The surface that this binder covers on its target, a bacterial DUF2971 domain-containing protein, is built mainly from two helices, one near each end of the target's chain. They present a patch of nonpolar side chains bordered by charged ones. The 78-residue minibinder lays its first and third helices across this patch, with its N-terminal loop alongside.

Target sequence: MTLYKFRSLQNKKDYGRIIDIIENGFYCNDFLGFNDMNEGVYINNRDNTNITFLEKQKYKICSFSGVKALNSELMWGHYANTGRGVAIEINVEDSSNIKEINYDTNDNLNTMEEILTNKSKEWDYEDEYRYLSTNDLANNKVKIGKITKVYFGTPYEQLRNYKEIRKNHNALKQYHKFRDILKETCNTKGISYEDFKFNV

Starting binder sequence: FELPDFSPSDNYTDKQLAVILYNHAESLLEMFKGDPKKYKILKKKLKIIEKYIEAGDYEKAIDTAIEYVKLARKLLRQ

Co-folded model of the target and the binder:
């Protein structure tokens, strides 16, 4: 099973966060740290909210994407800094705590796992998979498998005047700086990489 | 637009990032144990990163660690 994690690569701090992923694994958070404004509200309309909310706080959660997300402009836009970022490819070695998100509307969510694995259809472009566990995690980090490849975003690089565009945009110049540095890291760690291009 | 990353990675302090990058730089040094001249060059720069961390200057530690990665790659090509 192959999963993806999208990350920004705009600056030295973004670079450091990616190095942490490569060396130490993926950070997991409780439910309240997620970026869906109403996550749990759509799922919880039928549950007793006080008990359900306390049970959700016991879970450590980390989001990943499947292969469909790799070809989604929305994913690169939302999670890879408008293409100034990466998709990190993971070959999963232990899938026992990995759950695929269900995007079908369902009013009969009765277990905590069902509540935490359902998301509204508006988000189906994410092709989301979640690590879900009540286990304690050292430093809130999880390793689900081997990082095998890094795809680099290529915003505007199809344009014939891209070199001129790049010269006049500090954000693109900074991205190219850190793209080059991270490629060197991939070389020293034996991680393959490529510049990502959407299939036409 | 830039989406704020509300994932756990947004909780990193400058100190945590400096330590992460120091440990990465230290792991790279092991690649040069068979070349005493290159090893010494990188070890000296690693010590500079360590001193910035000890002084609480995490921004300079991060900057120096990134320069270290560039230097290490340059030395591998020689």
């Amino acid at each position: 099973m192959t999963l993806y994690k999208f990350r920004s690569l705009q600056n030295k701090k973004d670079y450091g966060r990616i190095i942490d992923i490569i060396e130490n694994g993926f950070y997991c958070n409780d439910f309240l740290g997620f970026n869906d404004m109403n996550e749990g509200v759509y799922i919880n309309n039928r549950d007793n909210t006080n008990i359900t909310f306390l049970e959700k706080q016991k879970y450590k959660i980390c989001s990943f994407s499947g292969v469909k997300a790799l070809n989604s402009e929305l994913m690169w836009g939302h999670y890879a800094n408008t293409g100034r970022g990466v998709a990190i490819e993971i070959n999963v070695e232990d899938s026992s705590n990995i759950k695929e998100i269900n995007y079908d509307t369902n009013d009969n969510l009765n277990t905590m796992e069902e509540i935490l694995t359902n998301k509204s259809k508006e988000w189906d472009y994410e092709d989301e998979y979640r690590y879900l566990s009540t286990n304690d995690l050292a430093n809130n980090k999880v390793k689900i498998g081997k990082i095998t490849k890094v795809y680099f975003g290529t915003p505007y690089e199809q344009l014939r005047n891209y070199k001129e565009i790049r010269k006049n945009h500090n954000a693109l110049k900074q991205y190219h700086k850190f793209r080059d540095i991270l490629k060197e890291t991939c070389n020293t760690k034996g991680i393959s990489y490529e510049d990502f291009k959407f299939n036409v | 637009f830039e989406l704020p990353d509300f994932s756990p990675s947004d909780n990193y302090t400058d100190k945590q990032l400096a330590v992460i990058l120091y440990n990465h730089a230290e792991s790279l040094l092991e690649m040069f144990k068979g070349d005493p001249k290159k090893y010494k060059i990188l070890k000296k720069k690693l010590k500079i990163i360590e001193k910035y961390i000890e002084a609480g200057d995490y921004e300079k530690a991060i900057d120096t660690a990134i320069e270290y990665v560039k230097l290490a790659r340059k030395l591998l090509r020689q």

Structures and outcomes here are computed, not measured, with each mutation's effect inferred from how a predictive model rates the interface. Each trial alters the incumbent, the best design up to that point.

## Trial 1: V to L at position 69

Changing V to L at position 69 makes the modelled interaction much weaker, and the starting design remains the incumbent. The binder's V69, in the third helix, only grazes target Y15, I181 and T185. With leucine, the binder cannot be placed reliably. The longer side chain may not fit, though there is no dependable structure to show a clash.

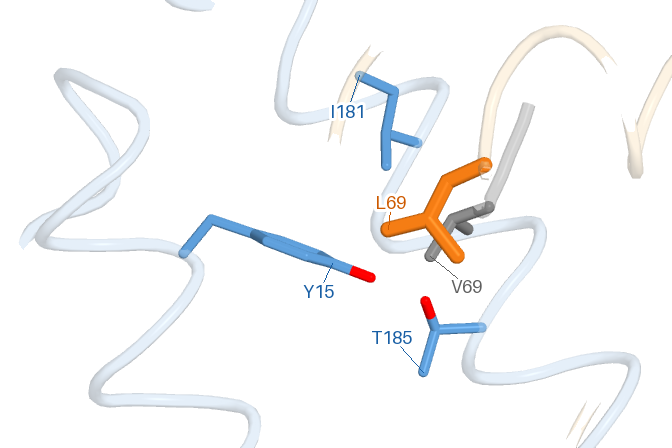
V to L at position 69, with the old side chain gray, the new one orange, and target Y15, I181 and T185 blue. Here and below, any dashes link polar atoms that lie close in one sampled model; the text counts only contacts that most of the models share.

## Trial 2: E to W at position 59

With E to W at position 59, the modelled interaction weakens sharply, so glutamate stays. From the third helix, it lies against target K12 and forms a salt bridge with it. Tryptophan yields no trustworthy pose, plausibly because a bulky neutral ring cannot replace that charge pairing.

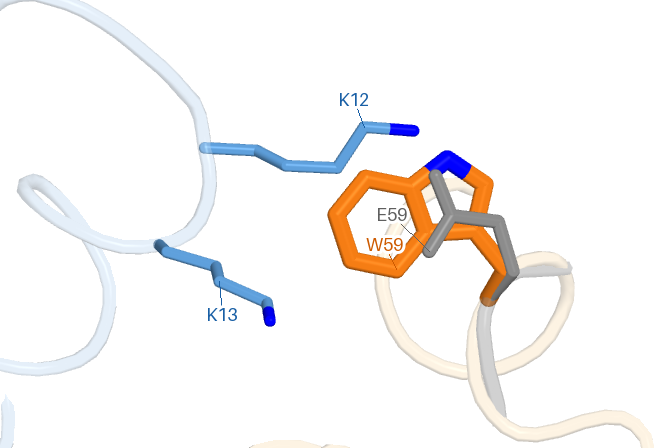
E to W at position 59, beside target K12 and K13.

## Trial 3: F to S at position 1

The mutation F to S at position 1 leaves the modelled interaction about the same and is not kept. Neither residue, at the tip of the binder's loop, holds a steady contact with the target. The pose shifts, bringing binder F6 against target Y79 and binder E59 into a salt bridge with target K13, for no net benefit.

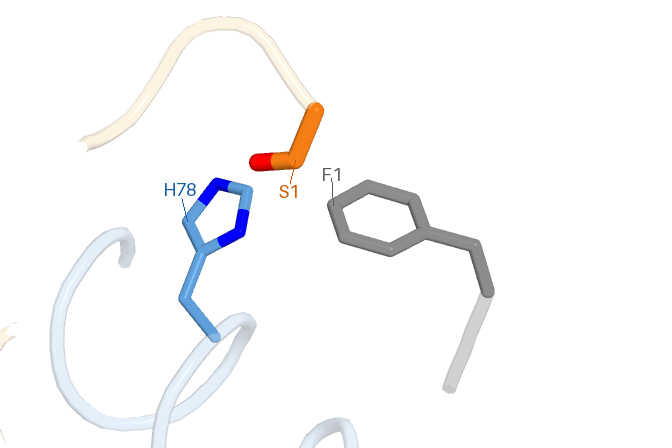
F to S at position 1 near target H78, with the old binder laid onto the new pose.

## Trial 4: S to D at position 9

S to D at position 9 makes little difference to the modelled interaction, and the incumbent stands. This loop serine brushes target Y27, whereas aspartate forms a salt bridge with target R7. In the shifted pose, binder F6 gains packing and binder I20 loses target I19. A new charge pair need not improve the interface as a whole.

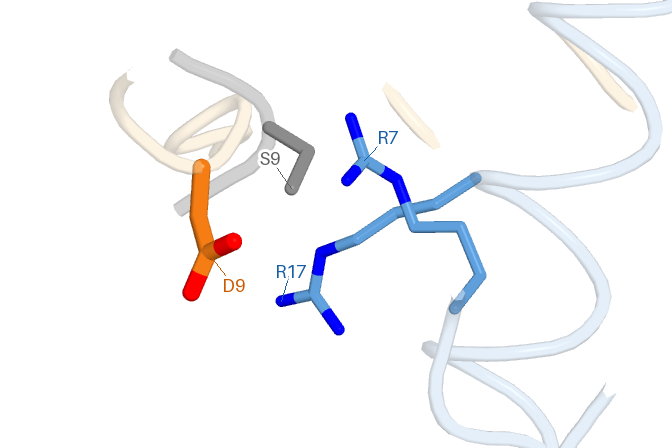
S to D at position 9, with target R7 and R17.

## Trial 5: I to L at position 66

The modelled interaction gets weaker with I to L at position 66, so isoleucine is retained. It rests on target K12 and Y15 from the third helix. Leucine keeps Y15 but exchanges K12 for target F178 and I181, while binder R73 and R77 lose their salt bridges to target E184. Moving the side chain's branch point seems to unsettle contacts farther along the helix.

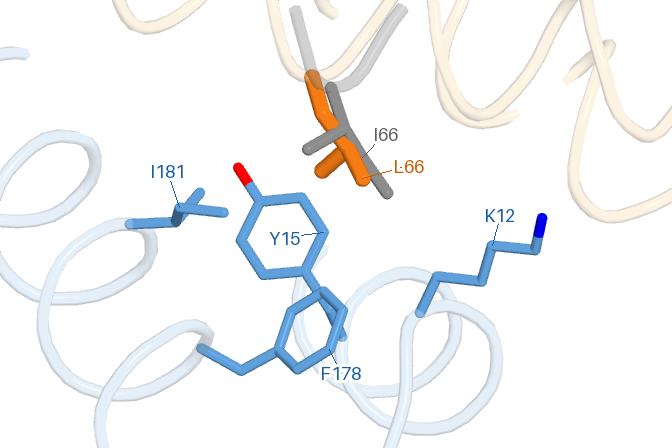
I to L at position 66, among target K12, Y15, F178 and I181.

## Trial 6: E to R at position 59

E to R at position 59 greatly weakens the modelled interaction and is set aside. Arginine puts a positive charge where glutamate pairs with target K12, and no reliable pose emerges. Repulsion may contribute, but neutral tryptophan also fares badly, so the simplest shared explanation is the missing negative charge.

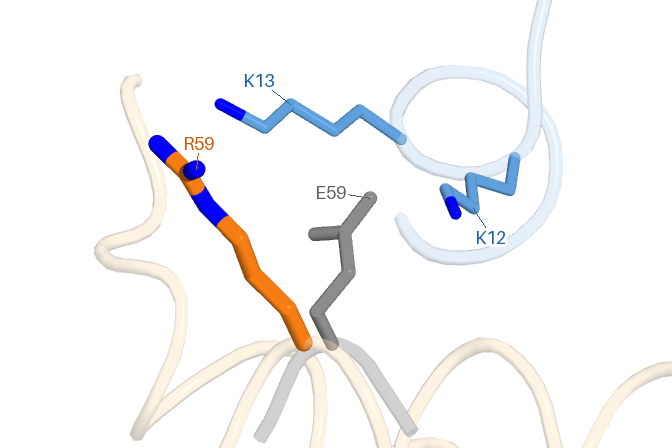
E to R at position 59, beside target K12 and K13.

## Trial 7: I to N at position 20

After I to N at position 20, the modelled interaction is far weaker, and the incumbent holds. The isoleucine, in the binder's first helix, sits against target I19 and D20. With asparagine, the binder's placement becomes uncertain. A polar amide is costly to bury without hydrogen-bond partners, which probably makes it a poor substitute here.

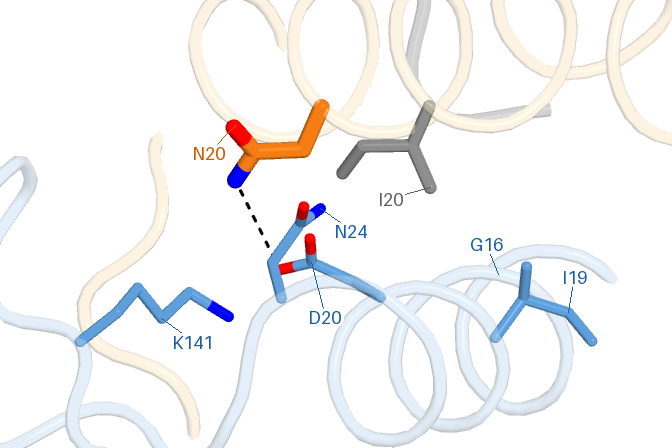
I to N at position 20, with target G16, I19, D20, N24 and K141.

## Trial 8: P to L at position 8

Changing P to L at position 8 has no appreciable effect on the modelled interaction, so proline stays. It skims target Y27 and N29 from the binder's loop, and leucine skims only Y27. Extra nonpolar surface appears to offer little where contact is so light.

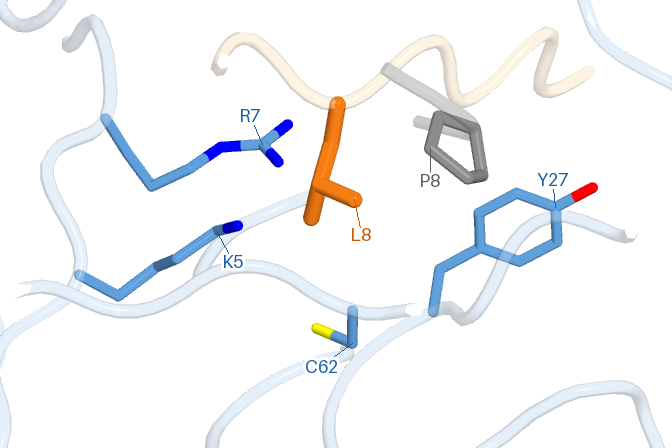
P to L at position 8 near target K5, R7, Y27 and C62, with the old binder overlaid on the new pose.

## Trial 9: L to V at position 17

The modelled interaction holds steady with L to V at position 17, which is not carried forward. Leucine in the first helix spans target K13, G16 and R17, while the shorter valine reaches only K13. The pose also shifts, setting binder P4 against target F31 and binder F6 against target S63 and F64. These gains may offset the local loss.

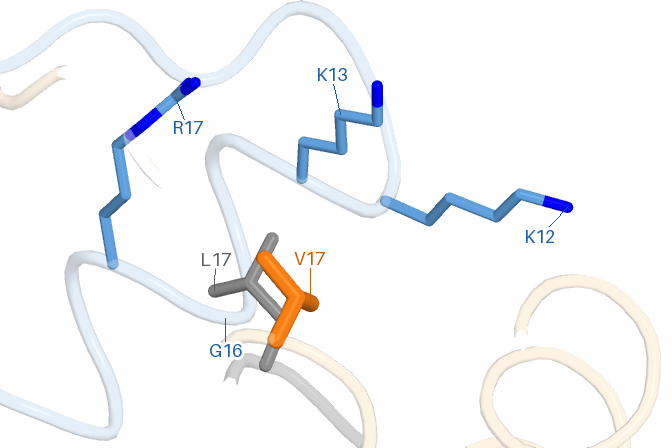
L to V at position 17, with target K12, K13, G16 and R17.

## Trial 10: V to I at position 69

V to I at position 69 weakens the modelled interaction, and valine is kept. Isoleucine presses on target Y15, where valine only lightly meets Y15, I181 and T185. Closer contact does not itself explain the decline, but both larger residues tried here do worse, suggesting that space is limited.

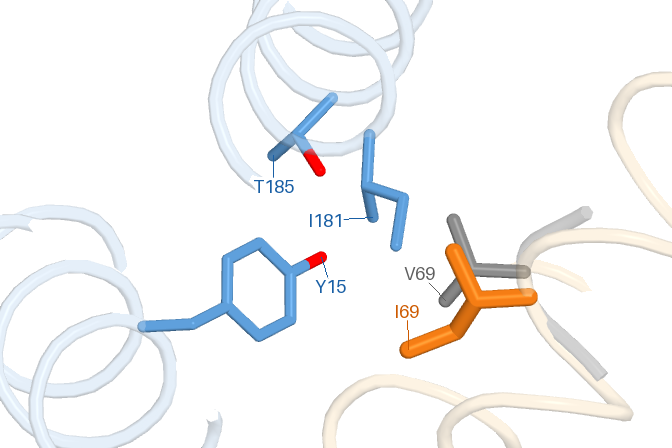
V to I at position 69, facing target Y15, I181 and T185.

## Trial 11: F to N at position 6

With F to N at position 6, the modelled interaction gets stronger, and this variant becomes the incumbent. Neither loop residue makes a lasting contact with the target. Elsewhere, binder H24 gains packing against target E23, and binder I20 loses target I19. These small changes do not explain the improvement.

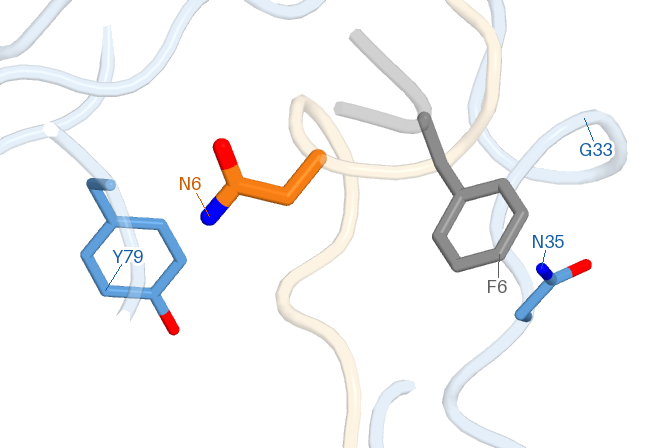
F to N at position 6, near target G33, N35 and Y79.

## Trial 12: H to F at position 24

H to F at position 24 strengthens the modelled interaction and joins N6 in the incumbent. Histidine, in the first helix, lies against target I19 and E23 and hydrogen-bonds to E23. Phenylalanine gives up that bond but keeps the packing and extends it to target T185 and K189. A nonpolar ring bridging the target's helices seems to suit this site better.

The pose shifts as well. Binder F1 settles against target S63 and F64 and makes a backbone hydrogen bond with target N35, while binder R77 loses its salt bridge to target E184.

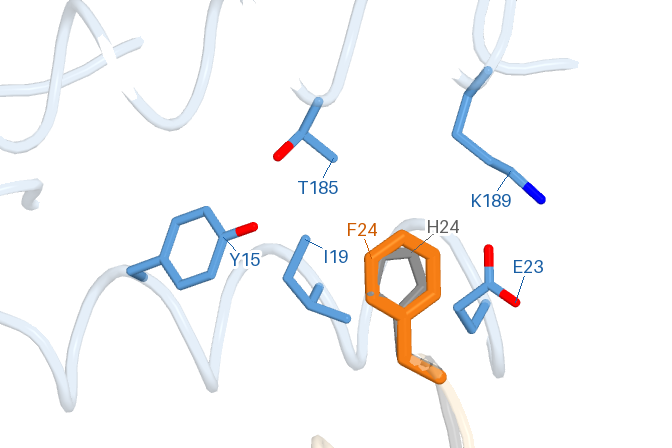
H to F at position 24, among target Y15, I19, E23, T185 and K189.

## Trial 13: D to Y at position 14

Changing D to Y at position 14 leaves the modelled interaction much weaker, so aspartate remains. Near the start of the first helix, it forms a salt bridge with target K13. Tyrosine can lean on that lysine but cannot complement its charge, a likely reason for the decline. The pose also moves, and binder F1 loses target N35, S63 and F64.

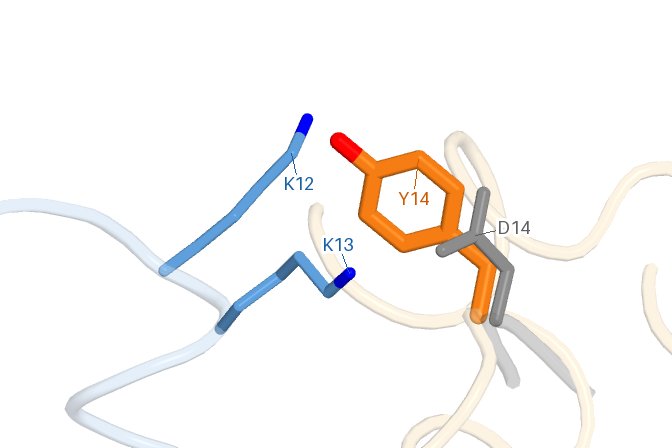
D to Y at position 14, beside target K12 and K13.

## Trial 14: F to M at position 1

The modelled interaction is essentially unchanged by F to M at position 1, and the incumbent stands. There, binder F1 hydrogen-bonds to target N35 and nestles among target S63, F64, M75, Y79, E126 and E128. Methionine holds none of these steadily, and binder E2 and L3 also lose contacts. Extensive as it looks, this docking of the tail apparently contributes little.

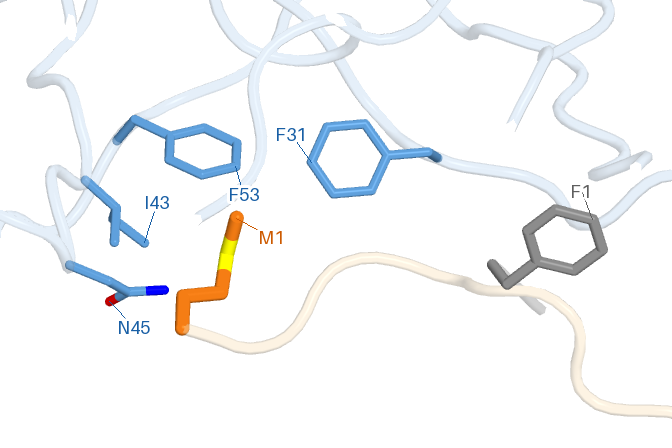
F to M at position 1 near target F31, I43, N45 and F53, with the old binder laid onto the new pose.

## Trial 15: L to I at position 3

L to I at position 3 gives a modelled interaction of similar strength and is not adopted. The loop leucine lies along target G33, F34 and N35, with a backbone hydrogen bond to G33. Isoleucine, in a shifted pose, merely grazes target K119 and R130. Binder F1 again lets go without penalty, which points to the lost salt bridge as the likelier cause of the decline in trial 13.

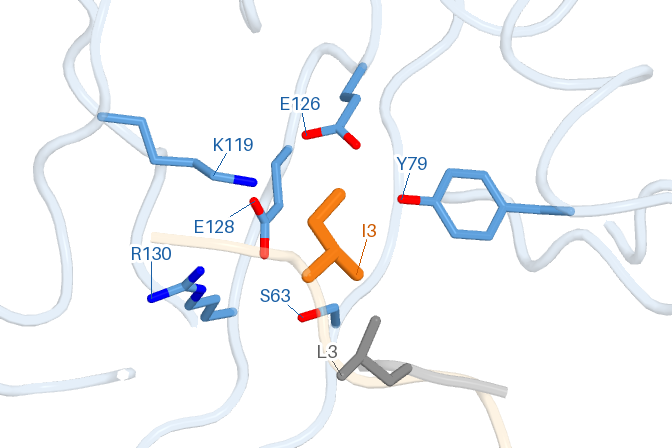
L to I at position 3 near target S63, Y79, K119 and R130, with the old binder overlaid on the new pose.

## Trial 16: F to M at position 24

With F to M at position 24, the modelled interaction becomes far weaker, and phenylalanine stays. Methionine retains target I19 and E23 but loses T185 and K189. The shifted pose also releases binder F1 and brings binder D5 near the like charges of target E126 and E128. Nonpolar character alone seems insufficient, since of the residues tried here only phenylalanine bridges the target's helices.

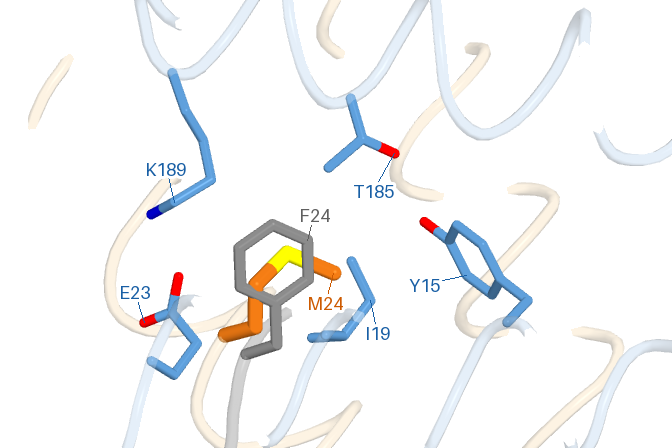
F to M at position 24, among target Y15, I19, E23, T185 and K189.

## Trial 17: K to L at position 70

K to L at position 70 makes the modelled interaction stronger and is carried forward. Lysine in the third helix rests on target I181, and leucine covers both I181 and E184. Leucine probably fits this partly nonpolar surface better. It also removes a positive charge that lies near target K177 in the starting complex.

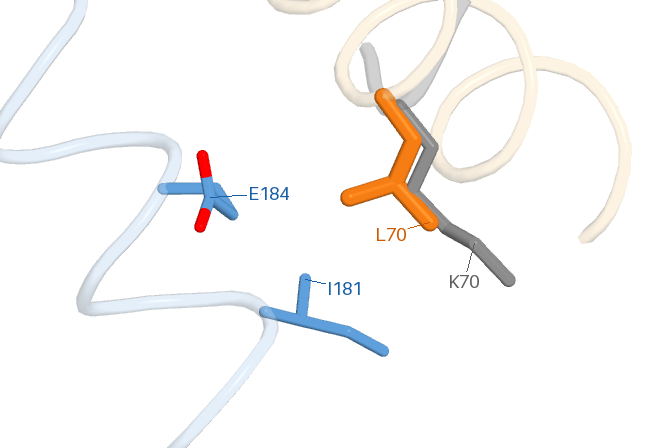
K to L at position 70, against target I181 and E184.

## What the target wants from a binder

The best design of the series combines F to N at position 6, H to F at position 24 and K to L at position 70. Its modelled interaction is much stronger than that of the start, and its interface is predicted with confidence.

Final binder sequence: FELPDNSPSDNYTDKQLAVILYNFAESLLEMFKGDPKKYKILKKKLKIIEKYIEAGDYEKAIDTAIEYVLLARKLLRQ

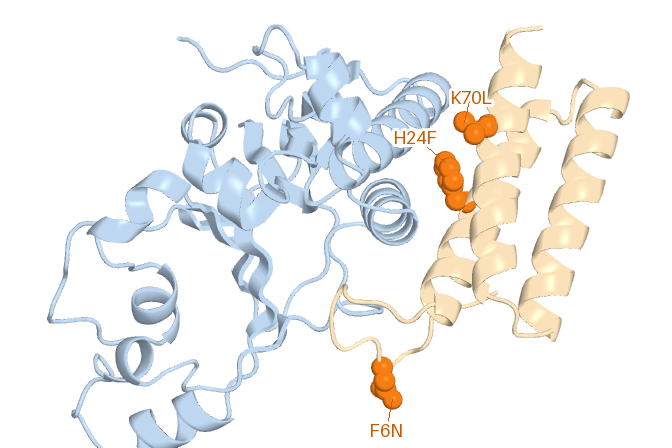
The whole final complex, with the target pale blue, the binder pale orange and the side chains that differ from the start as orange spheres.

The predictions favor a nonpolar center of particular shape. On the binder's first helix, that means isoleucine at 20 and phenylalanine at 24, whose ring reaches from target I19 to T185 and K189. On the third helix, it means isoleucine at 66, a compact valine at 69 and leucine at 70, around target Y15 and I181. At the rim, they favor acidic residues at binder positions 14 and 59, paired with target K13 and K12 respectively.

They disfavor replacing those acids, making position 20 polar, enlarging 69, moving the branch at 66 or exchanging the ring at 24 for a flexible chain. Position 17 tolerates valine. In the N-terminal loop, asparagine is preferred to phenylalanine at 6 for no evident reason, while other contacts come and go with little predicted effect.